Engineer: The target is an Hpt domain-containing protein from Burkholderiales. Its site is mostly helical, with greasy and aromatic side chains lying among charged ones, so a binder has to cover nonpolar surface while accommodating both acids and bases. We start from a helical minibinder of 67 residues.

Target sequence: MSHTSPSEPPIDLQVLPDLTGCDDAMRDEFLADFRVTASESRDMLRQAMDAGDAAALASAAHRIKSSARYMGAMPLGQMSERLEQAGERADLDGARALLAQWHSEWQRVDGFIAGHLGLG

Starting binder: MSEEEKKELIEFLKDMKEDFEGFMERRIREKLESGDEDDEEKFIEKIEKIAEFIENLAKKIEELENQ

In silico complex, binder last:
Amino acid sequence: MSHTSPSEPPIDLQVLPDLTGCDDAMRDEFLADFRVTASESRDMLRQAMDAGDAAALASAAHRIKSSARYMGAMPLGQMSERLEQAGERADLDGARALLAQWHSEWQRVDGFIAGHLGLG
Amino acid sequence: MSEEEKKELIEFLKDMKEDFEGFMERRIREKLESGDEDDEEKFIEKIEKIAEFIENLAKKIEELENQ
């Protein structure tokens, strides 16, 4: 008998329907859109880090935190909140380590959505 | 719910509303740029559903701001 915790999927697919009442087809369209906006957020986070711009980092992290939460990507949302807080503190060294973890989770989210939508 | 929690919820809903507005704009732009002539009625129904979600978010935000 297994005692291991179940794997957590990167997205809880029920969150958005619970919030909006959308059907599966509309949820899947929002998921496809989320791939685009999350990729843009990744680029903005990287650009802010490269520029040493803590305010831009906090702003970009805030936006993806919100969208990750309503889309059901709870681990990504939590990591985004930590990035936002690091940016608010101007803790760019701490943010760099957090961004590496955030990027790994973003890849997991993006791959999950691609698989869910049959994109490859 | 504390006042701080309510403020955070309002901010979250406002962010969500802005994102849905952007989603609607992108769908309209994609339709116009693609030249796809498939089923205009289905496209209009989709846009109307998104607009309804946006209106529901706006109503919830107003409700919370009036508590």

How does it sit on the target?

Analyst: Every structure and binding effect here is predicted by computation, and none is measured. The binder's first helix runs across the target's His62, Ser66, Arg69, Tyr70 and Phe30, while its second covers the area around the target's Thr20 and Met26.

Engineer: What does Ile50Val do, in the binder's second helix?

Analyst: It makes no real difference in silico. Valine keeps isoleucine's contact with the target's Met26 and also meets Phe30, while the binder's Phe20 and Phe53 lose some packing. The starting sequence remains the best design so far.

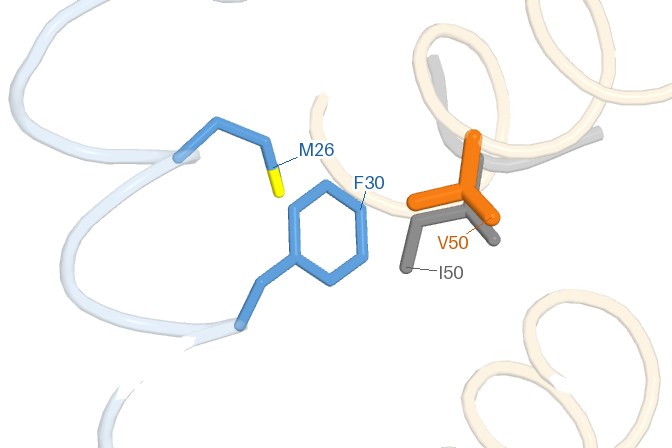
Ile50Val beside the target's Met26 and Phe30, with the old side chain gray, the new one orange and target residues blue. Dashes in these pictures mark polar contacts in a single prediction; the text follows the consensus of the predictions, so the two can differ.

Engineer: And Asp19Leu in the first helix, with Lys46Gln in the second?

Analyst: That mutant is predicted to bind far more weakly. Asp19 forms a salt bridge with the target's Arg63 and a hydrogen bond with Tyr70, whereas leucine only rests against Ser67. Gln46 reduces lysine's salt bridge with the target's Glu29 to a hydrogen bond and leaves Met26. Both replacements remove a charge pairing, so either could be responsible.

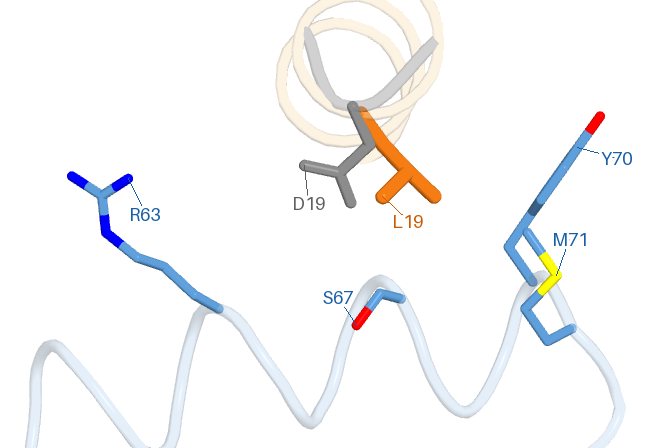
Asp19Leu with the target's Arg63, Ser67 and Tyr70.

Engineer: What about Met16Ile with Phe20Trp, both in the first helix?

Analyst: The pair is computed to be strongly unfavorable. Ile16 keeps methionine's contact with the target's Tyr70 but loses Leu19. Trp20 adds the target's Leu16 to the Thr20, Phe30 and Tyr70 that phenylalanine touches. Shorter reach at one position or crowding at the other could explain the loss.

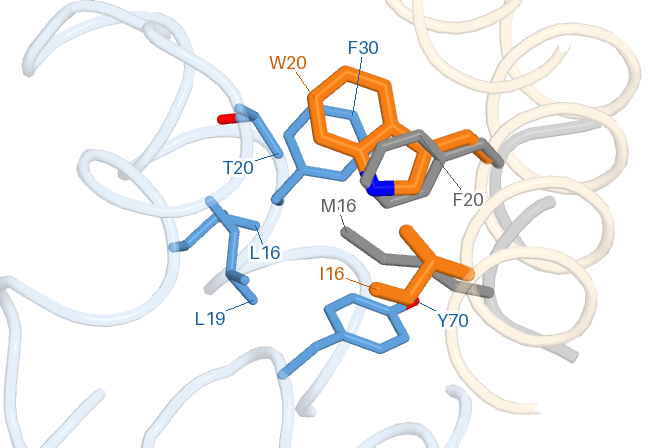
Met16Ile and Phe20Trp among the target's Leu16, Leu19, Thr20, Phe30 and Tyr70.

Engineer: How does Arg27Lys fare, further along that helix?

Analyst: Predicted binding is about the same. Either base forms a salt bridge with the target's Glu29, so the swap preserves the local chemistry.

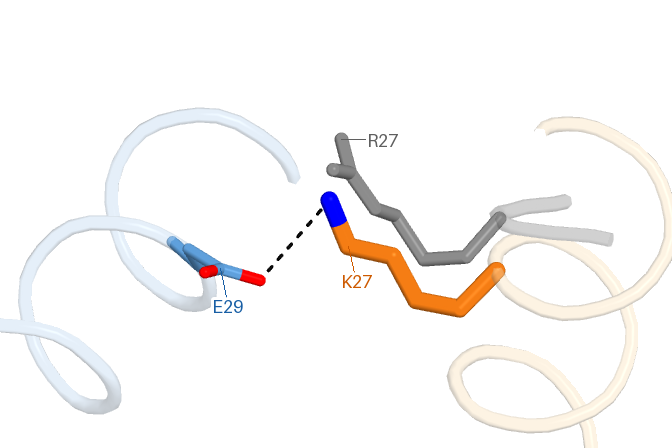
Arg27Lys next to the target's Glu29.

Engineer: And Leu9Glu, early in the first helix?

Analyst: It is expected to help. Leucine has no lasting contact with the target, but glutamate forms a salt bridge with its Arg69. That pairing seems to outweigh the loss of the binder's Lys49 bridge to Asp23 and its Phe53 contact with Phe30. This mutant becomes the best design so far.

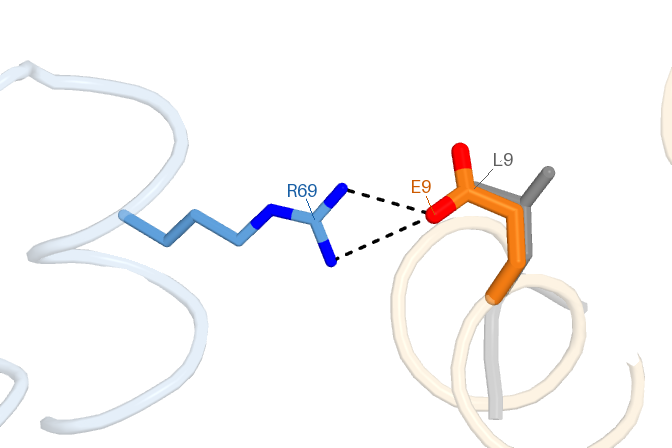
Leu9Glu next to the target's Arg69.

Engineer: With Glu9 in place, what about Phe20Ile plus Glu40Leu?

Analyst: Together they are computed to be neutral. Ile20 retains the target's Phe30 while giving up Thr20 and Tyr70. Position 40, in the second helix, makes no stable target contact with either residue. An aromatic ring at binder position 20 appears dispensable, at least in this pairing.

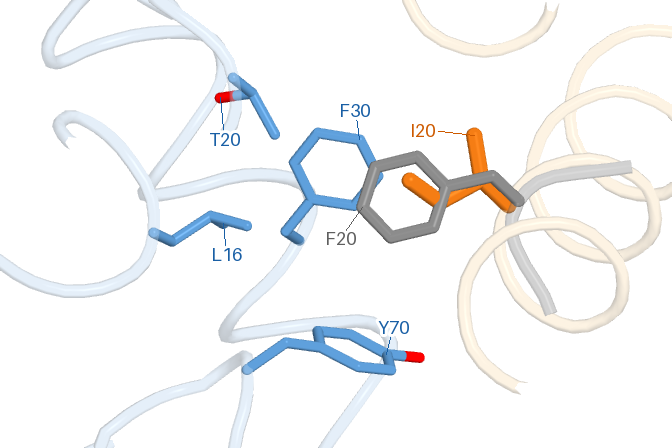
Phe20Ile with the target's Leu16, Thr20, Phe30 and Tyr70.

Engineer: What comes of Glu18Asp in the first helix?

Analyst: It is expected neither to help nor to hurt. The shorter acid loses the salt bridge to the target's Arg63, which suggests this particular bridge contributes little.

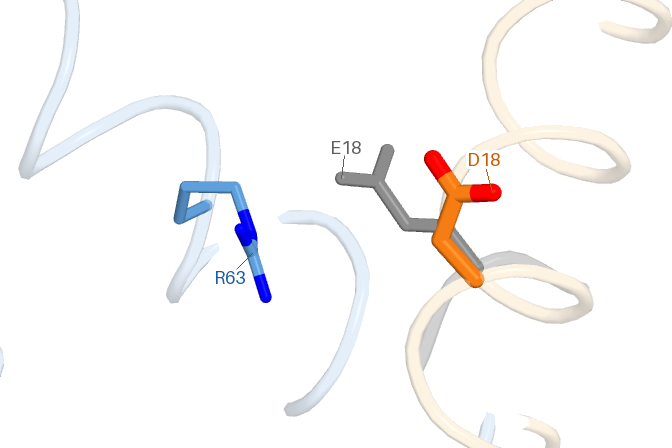
Glu18Asp near the target's Arg63.

Engineer: And Asp19Ala, next door?

Analyst: This mutant underperforms in silico. Alanine still touches the target's Tyr70 but can neither hydrogen-bond to it nor pair with Arg63. Leucine lacks the same abilities, so both results are consistent with a need for aspartate's polar end here.

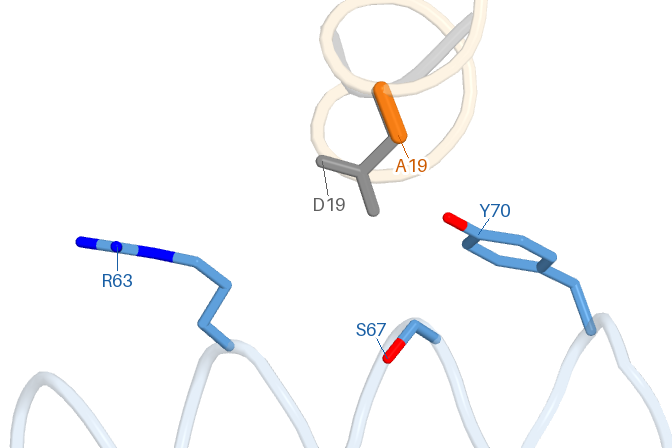
Asp19Ala with the target's Arg63, Ser67 and Tyr70.

Engineer: What does Phe53Ile do in the second helix?

Analyst: The mutant is predicted to bind more tightly. Both side chains lie against the target's Thr20, and the binder's Lys49 now reaches Met26. Removing the ring may let the helix settle more comfortably, though the contacts change little. Ile53 joins Glu9 in the best design so far.

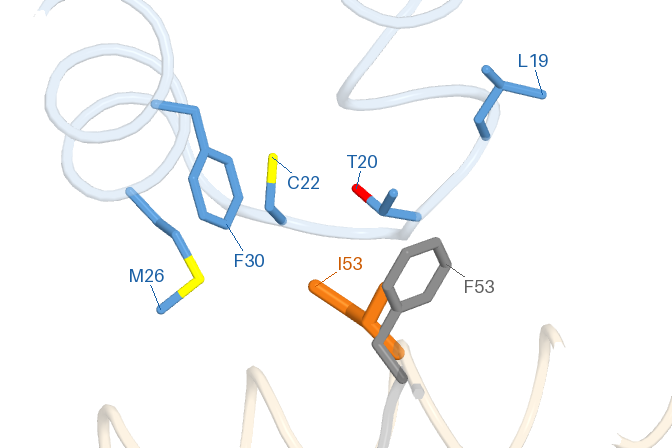
Phe53Ile with the target's Thr20, Cys22, Met26 and Phe30.

Engineer: And Ile53Val from there?

Analyst: That is expected to hurt. Valine still meets the target's Thr20, but the binder's Phe20 loses Tyr70 and its Lys46 loses Met26, although its Phe12 gains Leu19. With isoleucine ahead of both a larger and a smaller residue, I infer a preference for intermediate bulk. Ile53 stays.

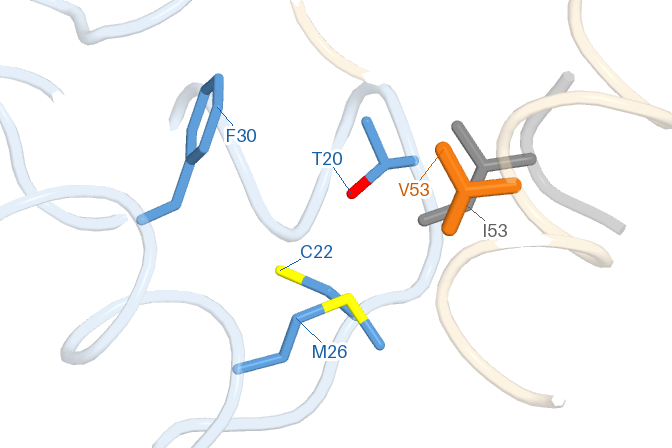
Ile53Val with the target's Thr20, Cys22, Met26 and Phe30.

Engineer: What about Glu37Ile, in the loop between the binder's helices?

Analyst: The computed effect is negligible. Neither residue engages the target, and a new contact between the binder's Ile53 and the target's Phe30 brings no evident benefit.

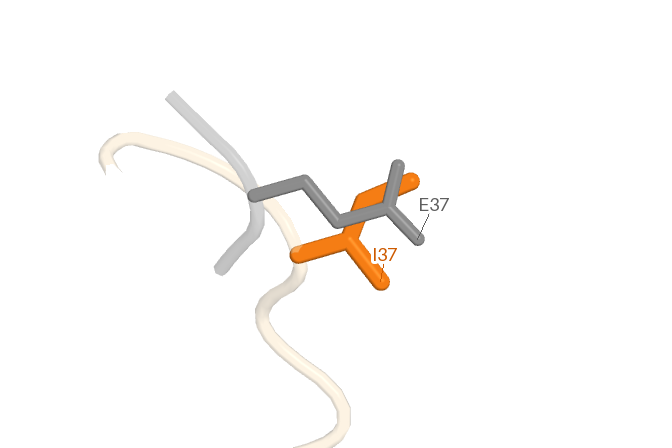
Glu37Ile, with no target residue close enough to be drawn.

Engineer: And Glu55Lys in the second helix?

Analyst: It performs on a par with the best design so far in silico. The charge reverses, but neither side chain has a regular partner on the target.

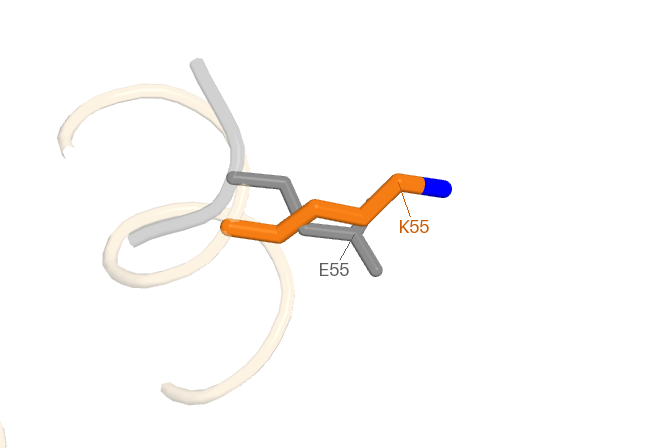
Glu55Lys, with no target residue near enough to show.

Engineer: How does Phe12Met fare in the first helix?

Analyst: It underperforms badly in silico. Phenylalanine lies against the target's Ser66, Arg69 and Tyr70. Methionine loses Ser66, and the binder's Glu9 bridge to Arg69 goes too. A flat, rigid ring may support the arginine and tyrosine in a way that a flexible chain cannot.

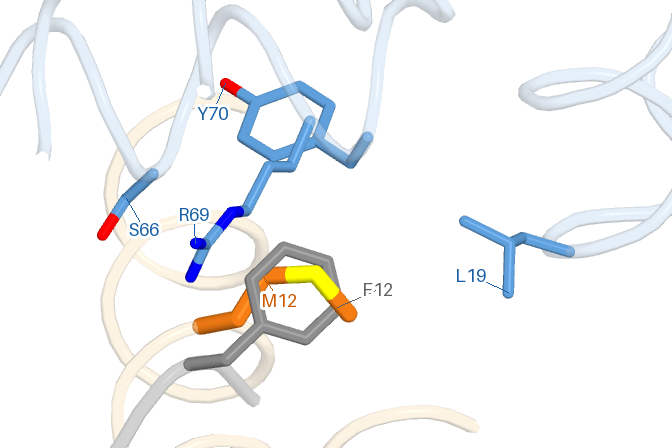
Phe12Met with the target's Ser66, Arg69 and Tyr70.

Engineer: What does Ile50Val do now that Glu9 and Ile53 are present?

Analyst: Again, predicted binding hardly moves. Position 50 trades the target's Met26 for Phe30, which the binder's Ile53 also picks up. One nonpolar contact seems to stand in for another.

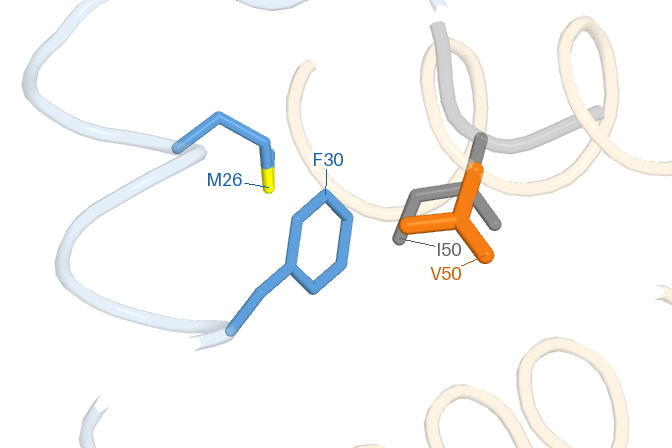
Ile50Val with the target's Met26 and Phe30.

Engineer: And Glu11Arg in the first helix?

Analyst: It is computed to be neutral. Arginine keeps glutamate's contact with the target's His62, adds a hydrogen bond to it and forms a salt bridge with Glu84. The binder's Glu8 also pairs with the target's Lys65. These additions bring no predicted gain, perhaps because water competes well for such groups.

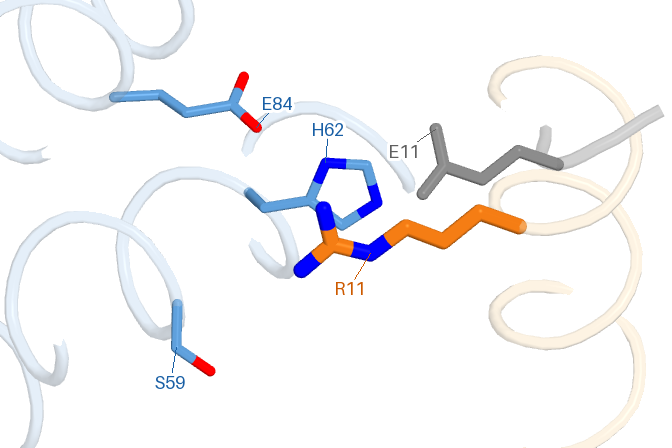
Glu11Arg with the target's Ser59, His62 and Glu84.

Engineer: What about Phe12Glu?

Analyst: A much weaker interaction is predicted. Glutamate forms a salt bridge with the target's Arg69 but gives up the ring's packing there and against Ser66 and Tyr70. The binder's Glu9 loses Arg69, and its Asp15 loses Arg63. Together with the methionine result, this suggests that the ring itself matters.

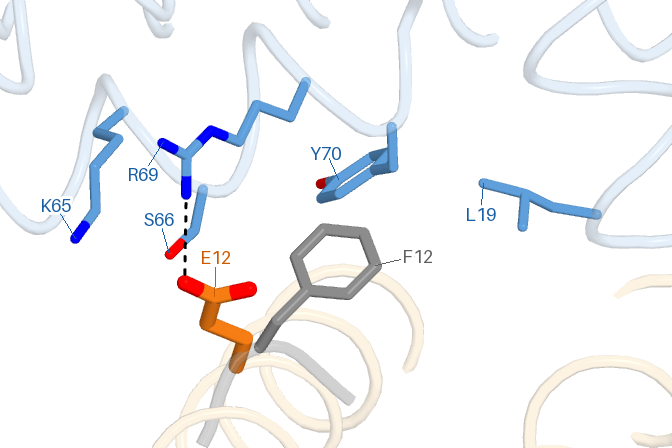
Phe12Glu with the target's Ser66, Arg69 and Tyr70.

Engineer: And Gly22Asp with Phe23Tyr, in the first helix?

Analyst: This mutant outperforms the best design so far in silico, and both replacements are carried forward. The contacts don't explain why: Tyr23 meets the target's Phe30 and Asp33 just as phenylalanine does, and position 22 has no persistent partner before or after. Replacing a flexible glycine might steady the helix, but neither change is tested alone.

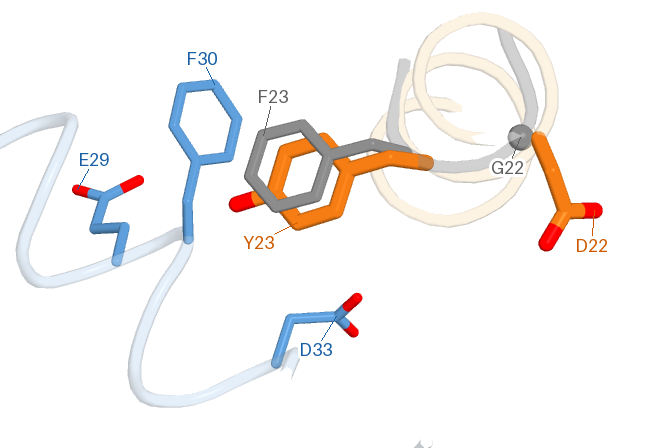
Gly22Asp and Phe23Tyr near the target's Glu29, Phe30 and Asp33.

Engineer: On that background, what does Glu40Leu with Ile50Val do?

Analyst: The pair is expected to make little difference. Position 40 still stays clear of the target. Val50 keeps the target's Phe30 but loses Met26, where the binder's Lys46 takes over from Lys49. Once more the packing rearranges with no net effect.

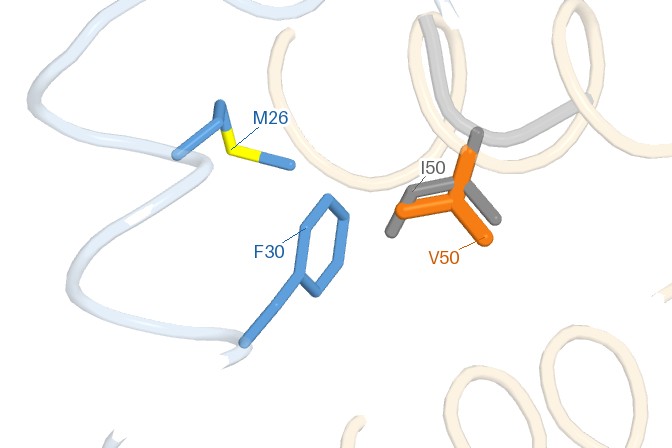
Ile50Val against the target's Met26 and Phe30.

Engineer: And Tyr23Thr?

Analyst: It is predicted to bind about as well. Threonine only grazes the target's Phe30 and Asp33, which tyrosine lies against, so a ring seems unnecessary here. That hints that Asp22 may underlie the earlier gain, without establishing it. Tyr23 stays.

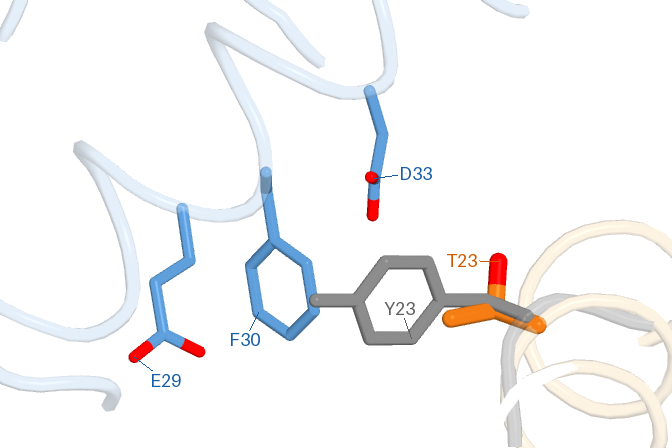
Tyr23Thr near the target's Glu29, Phe30 and Asp33.

Engineer: Which design comes out best overall?

Analyst: The one carrying Leu9Glu, Gly22Asp, Phe23Tyr and Phe53Ile. It is predicted to bind far more tightly than the starting binder, and its interface is modelled with confidence.

Final binder: MSEEEKKEEIEFLKDMKEDFEDYMERRIREKLESGDEDDEEKFIEKIEKIAEIIENLAKKIEELENQ

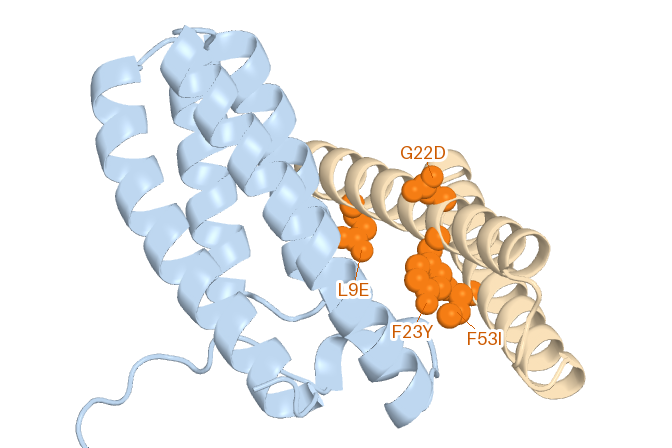
The whole final complex, with the target pale blue, the binder pale orange and the side chains that differ from the start as orange spheres.

Engineer: So what does this target want from a binder?

Analyst: On the first helix, the predictions favor an aromatic ring at position 12 against the target's Ser66, Arg69 and Tyr70, and an acid at 9 to pair with Arg69. They favor aspartate at 19, whose hydrogen bond to Tyr70 persists in the final model although its Arg63 bridge does not. On the second helix, they favor a medium-sized aliphatic residue at 53, isoleucine against the target's Thr20.

The binder's Met16 and Phe20 supply nonpolar cover around Tyr70, and its Lys46 pairs with Glu29, though none of these is changed alone. The binder's Asp15 hydrogen-bonds to His62 and Ser66 and its Arg26 pairs with Asp33, but their importance is untested. Asp22 and Tyr23 are favored as a pair, while binder positions 11, 18, 23, 27, 37, 40, 50 and 55 tolerate the alternatives tried from their respective best designs.

The predictions argue against losing the ring at 12, putting a nonpolar residue at 19, shrinking 53 to valine, or combining isoleucine at 16 with tryptophan at 20. They also caution against choosing a replacement simply because it adds contacts.